Researcher: The target is a 3-hydroxyacyl-[acyl-carrier-protein] dehydratase from Micromonospora sp. Llam0, and the binder is a nanobody.

Target: MTPLDRVLEIQPGRRGVAIMNIPATLSLFDSHFPRFPVLPGVLLLQAMARLSSRVVGDGWRLRAAHRIQFRRFVQPGDQVVITAEVTADTDEVIELRAKAQIADSTVATARRLVLERV

Starting nanobody: QVQLVESGGGSVQPGGSLRLSCVVSGYIIGVLATGWFRQVPGKGLEWVSGIRRSTGTTYYADSVKGRFTISQDNAKNTVYLQMNSLKPEDTAMYYCAALKKSKEPFNYDLYWGKGTQVTVSS

Co-folded model of the target and the binder:
Amino acid sequence: MTPLDRVLEIQPGRRGVAIMNIPATLSLFDSHFPRFPVLPGVLLLQAMARLSSRVVGDGWRLRAAHRIQFRRFVQPGDQVVITAEVTADTDEVIELRAKAQIADSTVATARRLVLERV
Amino acid sequence: QVQLVESGGGSVQPGGSLRLSCVVSGYIIGVLATGWFRQVPGKGLEWVSGIRRSTGTTYYADSVKGRFTISQDNAKNTVYLQMNSLKPEDTAMYYCAALKKSKEPFNYDLYWGKGTQVTVSS
Repeated sequence: MTPLDRVLEIQPGRRGVAIMNIPATLSLFDSHFPRFPVLPGVLLLQAMARLSSRVVGDGWRLRAAHRIQFRRFVQPGDQVVITAEVTADTDEVIELRAKAQIADSTVATARRLVLERV
Repeated sequence: QVQLVESGGGSVQPGGSLRLSCVVSGYIIGVLATGWFRQVPGKGLEWVSGIRRSTGTTYYADSVKGRFTISQDNAKNTVYLQMNSLKPEDTAMYYCAALKKSKEPFNYDLYWGKGTQVTVSS
């Protein structure tokens, strides 16, 4: 399972944009899980983290994510645009903000992704 | 503030088993779910498994379903990942993570451990 289907733009150290298509047959959406909306959100967080790693390069890992908001469920078949932007860059820590959108409507945000040097 | 400490990683041959443990401590009121992610060299972050703290309902990525089992012991604030039938592609740094309601309405924080290495090779 690949959470980023296409990277549209990478400005190294600054920002990135990618597309993730939600698979129609993903087992997370079967009848066992319809009442736990945060679970589809792990795919969005995974995509945000992977894009962030592409923006900042090797040598960094996710330490924390803060102010995560899931505004609506994503559904099988949705095409999600992920954006990640660097907001702070020091020798020890890089911070980004990220969002996920469907047709220009924001479905999730993470206002502070904290990456630390490996 | 939530702290997560993983243990149980190591090296095994293909087909082997390992059991990871994650002790969750600190201010855990509001923790909704605990789970596992892994950092795969060359592929980046991958969600593996999760468990809803209140109901014990379990979830698995398709790549591990049938081979891995997540469980919890809430009396010990510990989450386990039993990994059976291990394959070389399971080699990764495994991180325990906890999802908690933030102070702000409708917001969440993800807390992350330092990880435990799992290596599957002959």

Where does it sit?

Modeller: Its CDR3 residues 108 to 110 pair backbone to backbone with the target's Ala65 to Ile68, along a strand. Its framework meets the target's helices around Ser27, Val42 and Arg50. Numbering is sequential along each chain, not an antibody scheme. All structures and binding outcomes here are computed, not measured.

Researcher: Can I order the nanobody with Ala33Pro, Leu99Thr, Asn107Lys and Asp109Thr without losing binding?

Modeller: No, predicted binding drops sharply. The variant has no reliable placement on the target. Originally, Leu99 rests against the target's Val38, and Asp109 hydrogen-bonds to its His66 and Arg67 backbone. Disturbing those may matter, but four replacements share the blame.

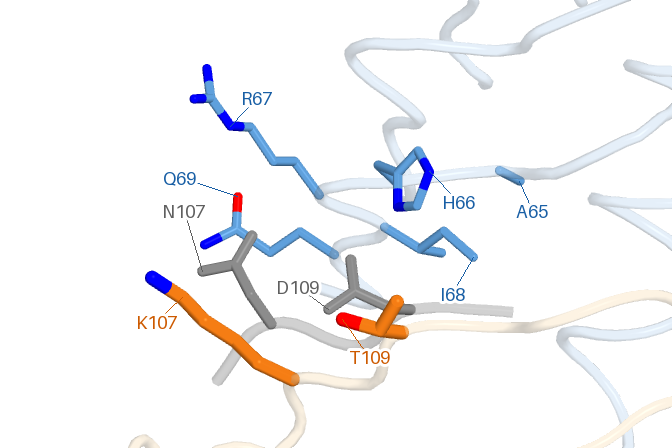
Asp109Thr and Asn107Lys overlaid on the earlier pose beside target Ala65 to Gln69, with old side chains gray, new ones orange and target residues blue. Here and below, any dashes link polar atoms that lie close in one sampled model; the text goes by what most predictions agree on, which may be fewer bonds.

Researcher: Tell me plainly whether Leu32Ile, Arg52Ile, Ser102Gly and Asn107Thr together help or harm.

Modeller: They help predicted binding, so this becomes the incumbent, the design to beat. In CDR1, Ile32 gains contact with the target's Phe36, which CDR2's Ile52 touches as arginine did. In CDR3, Thr107 settles against the target's Arg67, which asparagine only grazed; position 102 has no lasting contact either way. No single replacement can take the credit.

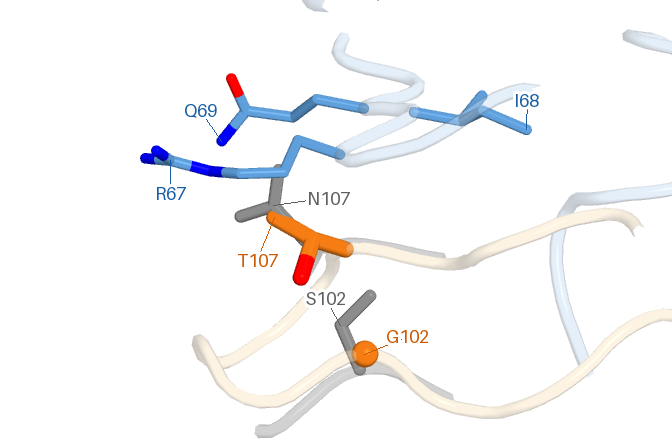
Asn107Thr and Ser102Gly, with target Arg67, Ile68 and Gln69.

Researcher: What verdict would you give Asp109Ser?

Modeller: Strongly unfavourable; predicted binding plunges. Aspartate lies against the target's His66 and hydrogen-bonds to it and to the Arg67 backbone. Serine merely brushes the target's Ile68, and the binder's Thr107 loses Arg67. A short hydroxyl apparently cannot stand in for the carboxylate.

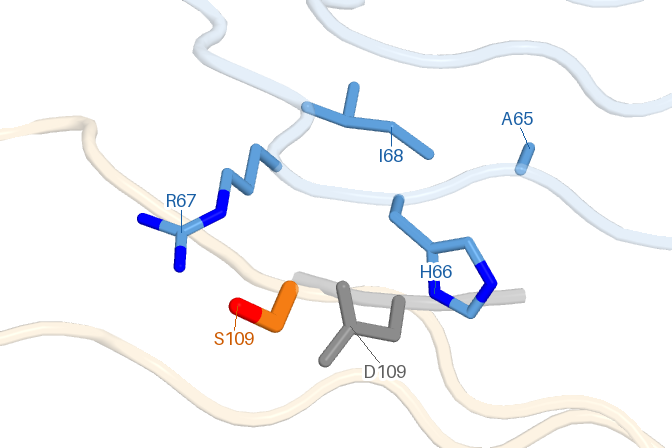
Asp109Ser, with target Ala65 to Ile68.

Researcher: Can Asp109Phe be regarded as beneficial?

Modeller: No, it is predicted to be highly detrimental. The ring cannot supply aspartate's hydrogen bonds and only skims the target's Ile68. Framework bonds to the target's Arg50 and Ser27 backbone go too. Bulk seems no substitute for polar pairing.

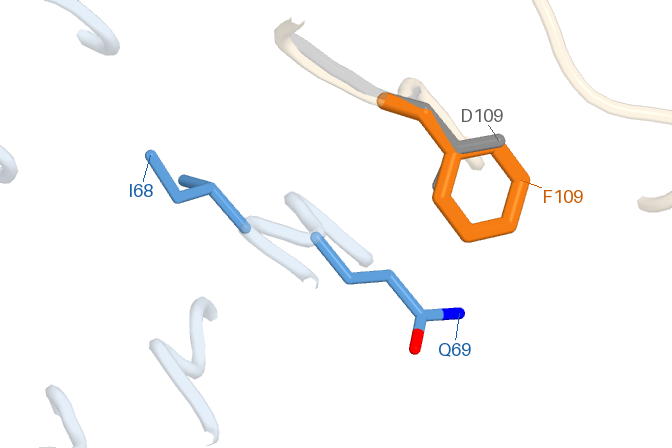
Asp109Phe beside target Ile68 and Gln69, with the old binder overlaid on the new pose.

Researcher: Is Tyr108Asp safe to order?

Modeller: No, binding is expected to fall steeply. Aspartate keeps the backbone bonds to the target's Arg67 and Ile68 and gains a salt bridge with its Arg35. But tyrosine's packing on the target's Phe70 disappears and the pose shifts, suggesting that the aromatic contact is worth more than the charge pair.

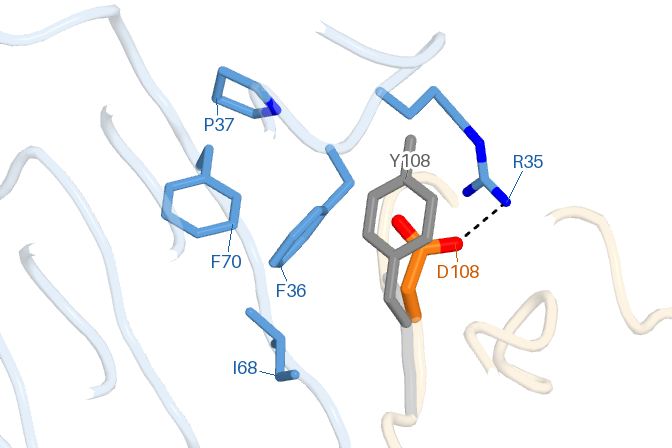
Tyr108Asp, with target Arg35, Phe36, Pro37, Ile68 and Phe70.

Researcher: Does Tyr111Phe help or harm?

Modeller: Neither, really, in the prediction. Both rings at this CDR3 position lie against the target's His66, so the hydroxyl looks dispensable. The incumbent stays.

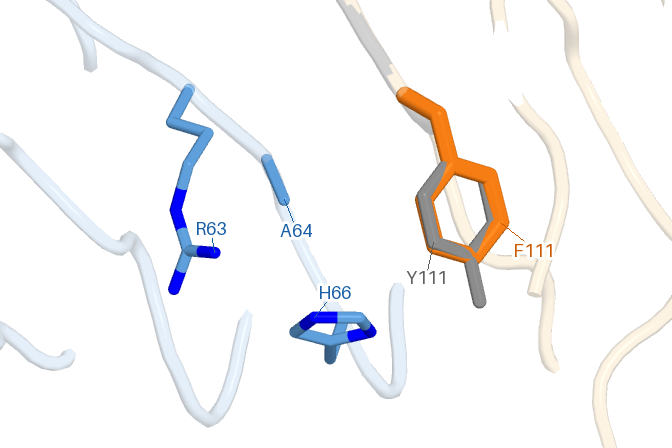
Tyr111Phe, with target Arg63, Ala64 and His66.

Researcher: Your verdict on Phe106Leu?

Modeller: Neutral; modelled binding is about flat. Either CDR3 side chain only grazes the target's Ile68 and Gln69, so the ring probably contributes little. Phe106 stays in the incumbent.

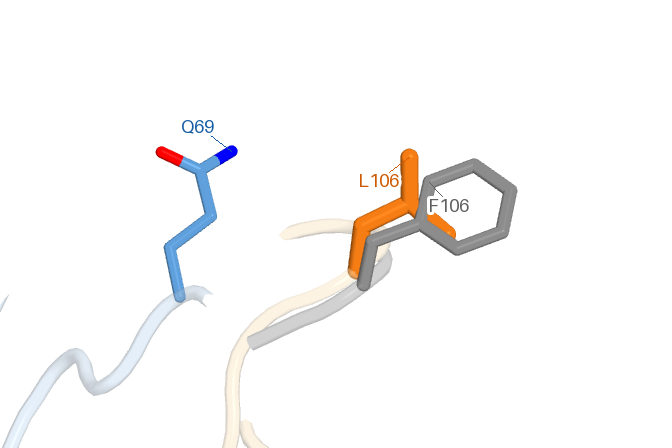
Phe106Leu, with target Gln69.

Researcher: Would you call Ile52Asp beneficial?

Modeller: No, it is predicted to be inconsequential, and is not kept. Aspartate gives up isoleucine's contact with the target's Phe36, while the binder's Tyr59 picks up the target's Phe33. Either that compensates or the Phe36 contact matters little.

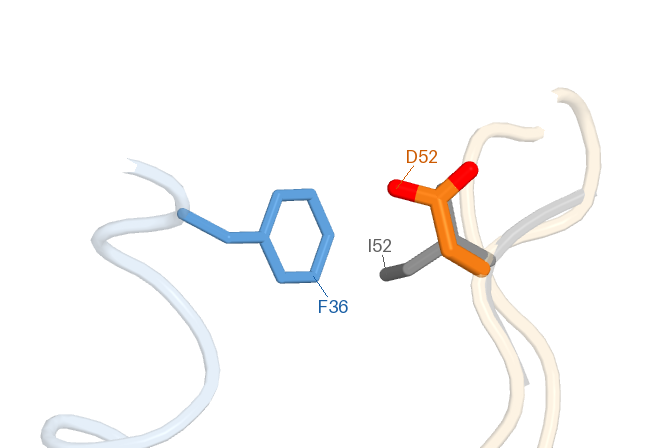
Ile52Asp, with target Phe36.

Researcher: Can I order Phe106Gly without worrying about binding?

Modeller: Yes, predicted binding improves, making this the incumbent. Position 106 still hardly reaches the target's Ile68 and Gln69, so contacts don't explain the gain. Since leucine made little difference, perhaps glycine's backbone freedom helps the loop settle.

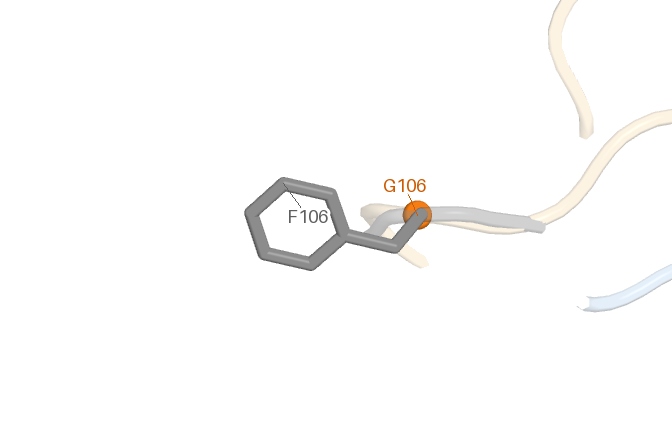
Phe106Gly, with no target residue close enough to be drawn.

Researcher: Plainly, does Ile52Arg help or harm?

Modeller: Neither; computed binding is about the same, so Ile52 stays. The restored arginine meets the target's Phe36 as isoleucine does. With hydrophobic, acidic and basic residues all tolerated, this position appears permissive.

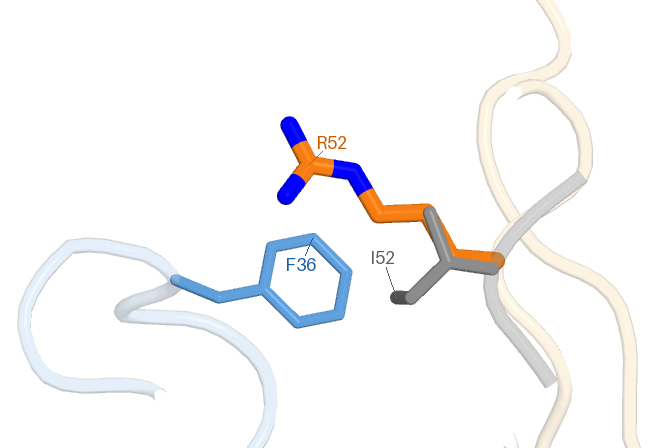
Ile52Arg, with target Phe36.

Researcher: How do you judge Tyr59Arg, Leu99Phe, Asp109Glu and Leu110Phe together?

Modeller: Very unfavourable; predicted binding falls far. The pose shifts: Phe110 pairs with the target's Arg63 backbone instead of Ala65, and Phe99 moves from the target's Val38 to its Leu45. Glu109 retains the charge but loses the bonds to the target's His66 and Arg67, and CDR2's Arg59 largely loses tyrosine's packing on the target's Phe33 and Leu39. The strand pairing seems to slip, though no one replacement is isolated.

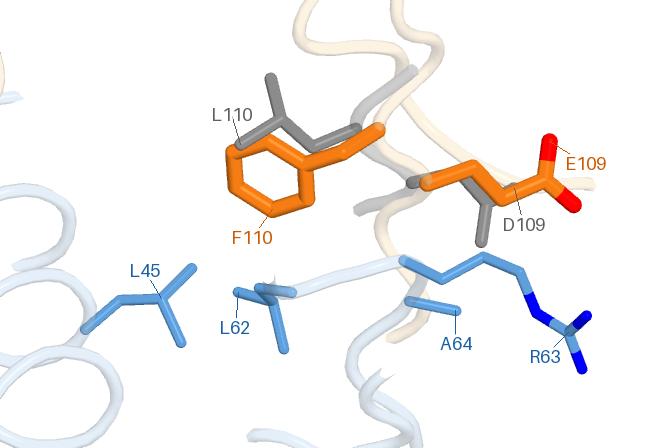
Leu110Phe and Asp109Glu beside target Leu45, Leu62, Arg63 and Ala64, with the old binder overlaid on the new pose.

Researcher: Does Ile32Phe benefit engagement of the target?

Modeller: No, the predicted effect is negligible, so Ile32 remains. Both side chains rest on the target's Phe36, and the larger ring finds no additional partner.

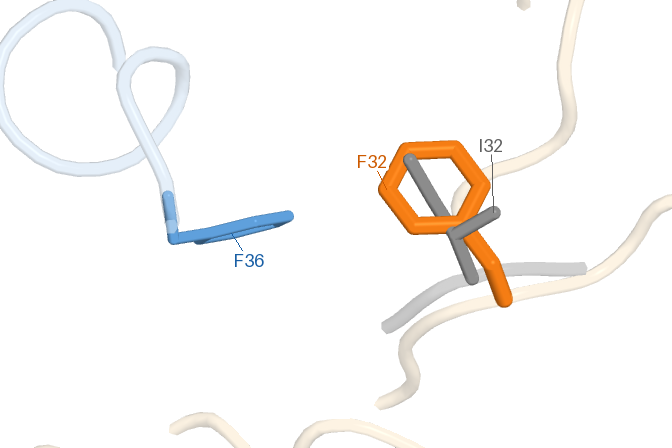
Ile32Phe, with target Phe36.

Researcher: Could I order Leu110Ala without losing binding?

Modeller: Yes, binding is expected to improve, and this becomes the incumbent. Alanine keeps leucine's backbone pairing with the target's Ala65, while the binder's Lys43 loses its bond to the target's Arg50. No new contact accounts for the gain; a smaller side chain may let the strands fit together more easily.

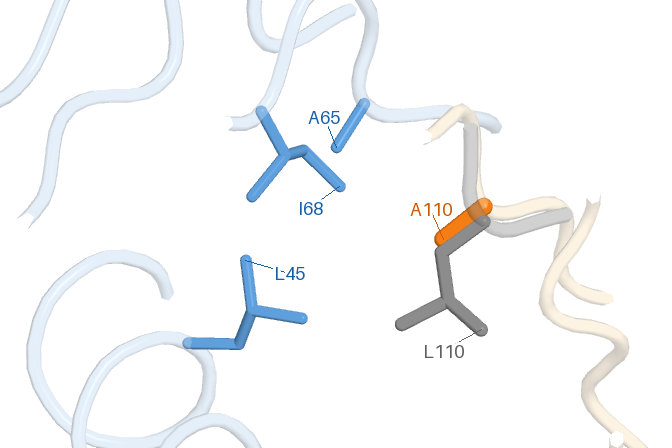
Leu110Ala, with target Leu45, Ala65 and Ile68.

Researcher: Do Thr58Ala, Lys103Asp, Thr107Ser and Ala110Asp together help or harm?

Modeller: They harm predicted binding badly. No dependable pose emerges. In the incumbent, Thr58 and Lys103 make no lasting target contact, Thr107 lies against the target's Arg67 and Gln69, and Ala110 pairs with its Ala65. Burying a charge at 110 is a plausible cause, but it is not tested alone.

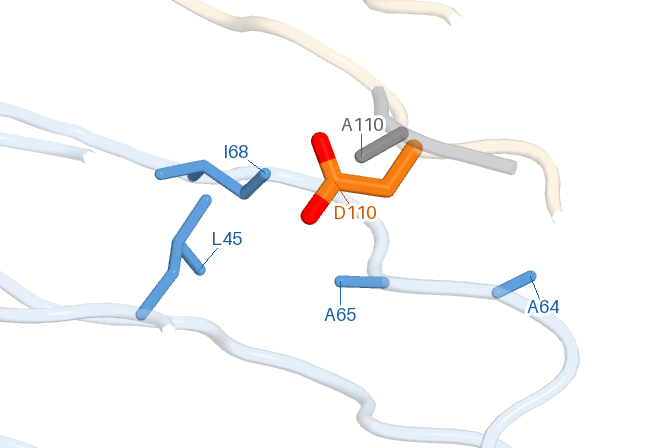
Ala110Asp overlaid on the earlier pose, with target Leu45, Ala64, Ala65 and Ile68.

Researcher: What is the verdict on Ile32Arg, Tyr59Asp, Tyr108Asn and Ala110Gly together?

Modeller: Unfavourable; modelled binding goes down. Asn108 and Gly110 keep their backbone pairing, but the packing on the target's Phe70 is gone. Asp59 touches the target's Phe33 instead of Leu39, and Arg32 loses a faint contact with its Val38. The lost ring at 108 echoes Tyr108Asp, though the others may contribute.

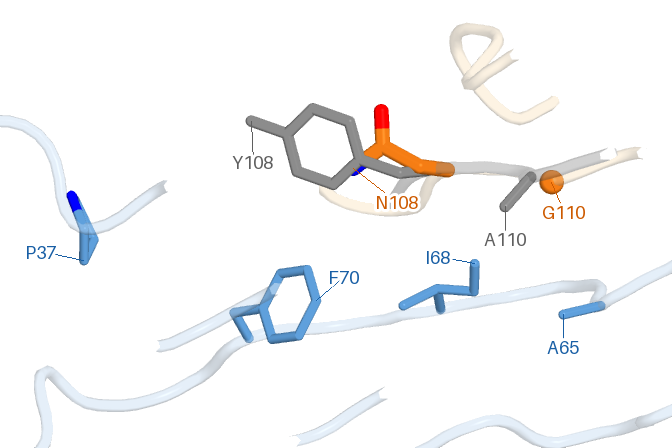
Tyr108Asn and Ala110Gly, with target Pro37, Ala65, Ile68 and Phe70.

Researcher: Can Tyr59Glu, Glu104Tyr, Asp109Val and Tyr111Leu be regarded as beneficial together?

Modeller: No, they are predicted to be severely detrimental. The nanobody adopts a different pose. Position 104 loses its salt bridge to the target's Arg67, 109 its bonds to His66 and Arg67, 111 its packing on Ala64 and His66, and 59 its contact with Leu39. Losing Asp109 might suffice, judging by its single replacements.

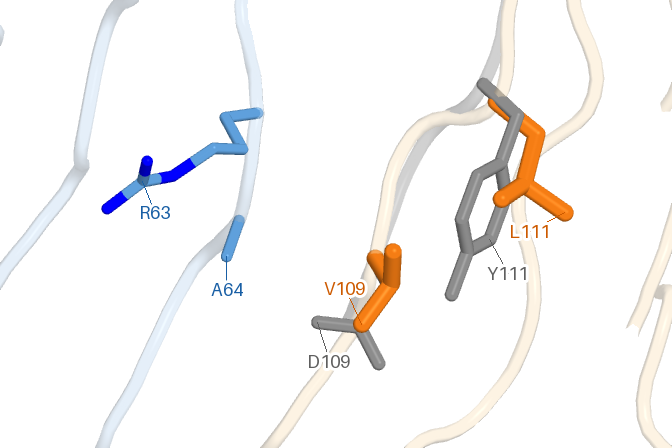
Asp109Val and Tyr111Leu beside target Arg63 and Ala64, with the old binder overlaid on the new pose.

Researcher: Which design comes out best overall?

Modeller: The one carrying Leu32Ile, Arg52Ile, Ser102Gly, Phe106Gly, Asn107Thr and Leu110Ala. Its predicted binding is far better than the starting nanobody's, with a confidently modelled interface.

Final nanobody: QVQLVESGGGSVQPGGSLRLSCVVSGYIIGVIATGWFRQVPGKGLEWVSGIIRSTGTTYYADSVKGRFTISQDNAKNTVYLQMNSLKPEDTAMYYCAALKKGKEPGTYDAYWGKGTQVTVSS

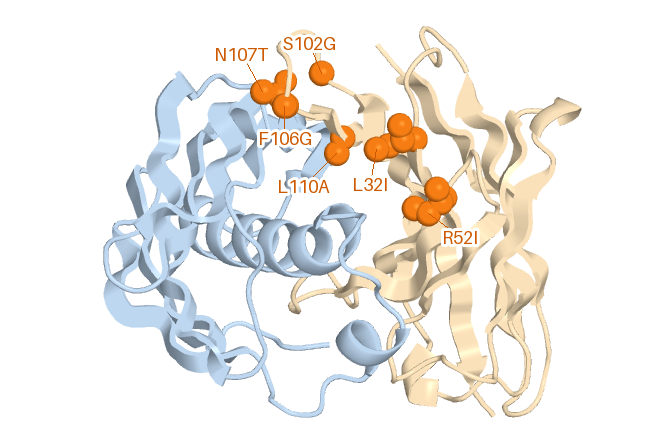
The whole final complex, with the target pale blue, the binder pale orange and side chains that differ from the start as orange spheres.

Researcher: What does this target want from a binder?

Modeller: The predictions favour a CDR3 paired along the target's Ala65 to Ile68. On the binder, that means aspartate at 109 for hydrogen bonds to His66 and Arg67, tyrosine at 108 against Phe70, alanine rather than leucine at 110, and glycine at 106. Either tyrosine or phenylalanine serves at 111, while 32 and 52 tolerate the single replacements tried.

The binder's Glu104 and Thr107 engage the target's Arg67, its Trp47, Tyr59 and Leu99 cover hydrophobic helical surface, and its Trp112 lies along the strand, though none is tested alone. The predictions argue against replacing Asp109 or trading the ring at 108 for a small polar group and, less certainly, against bulk or charge at 110.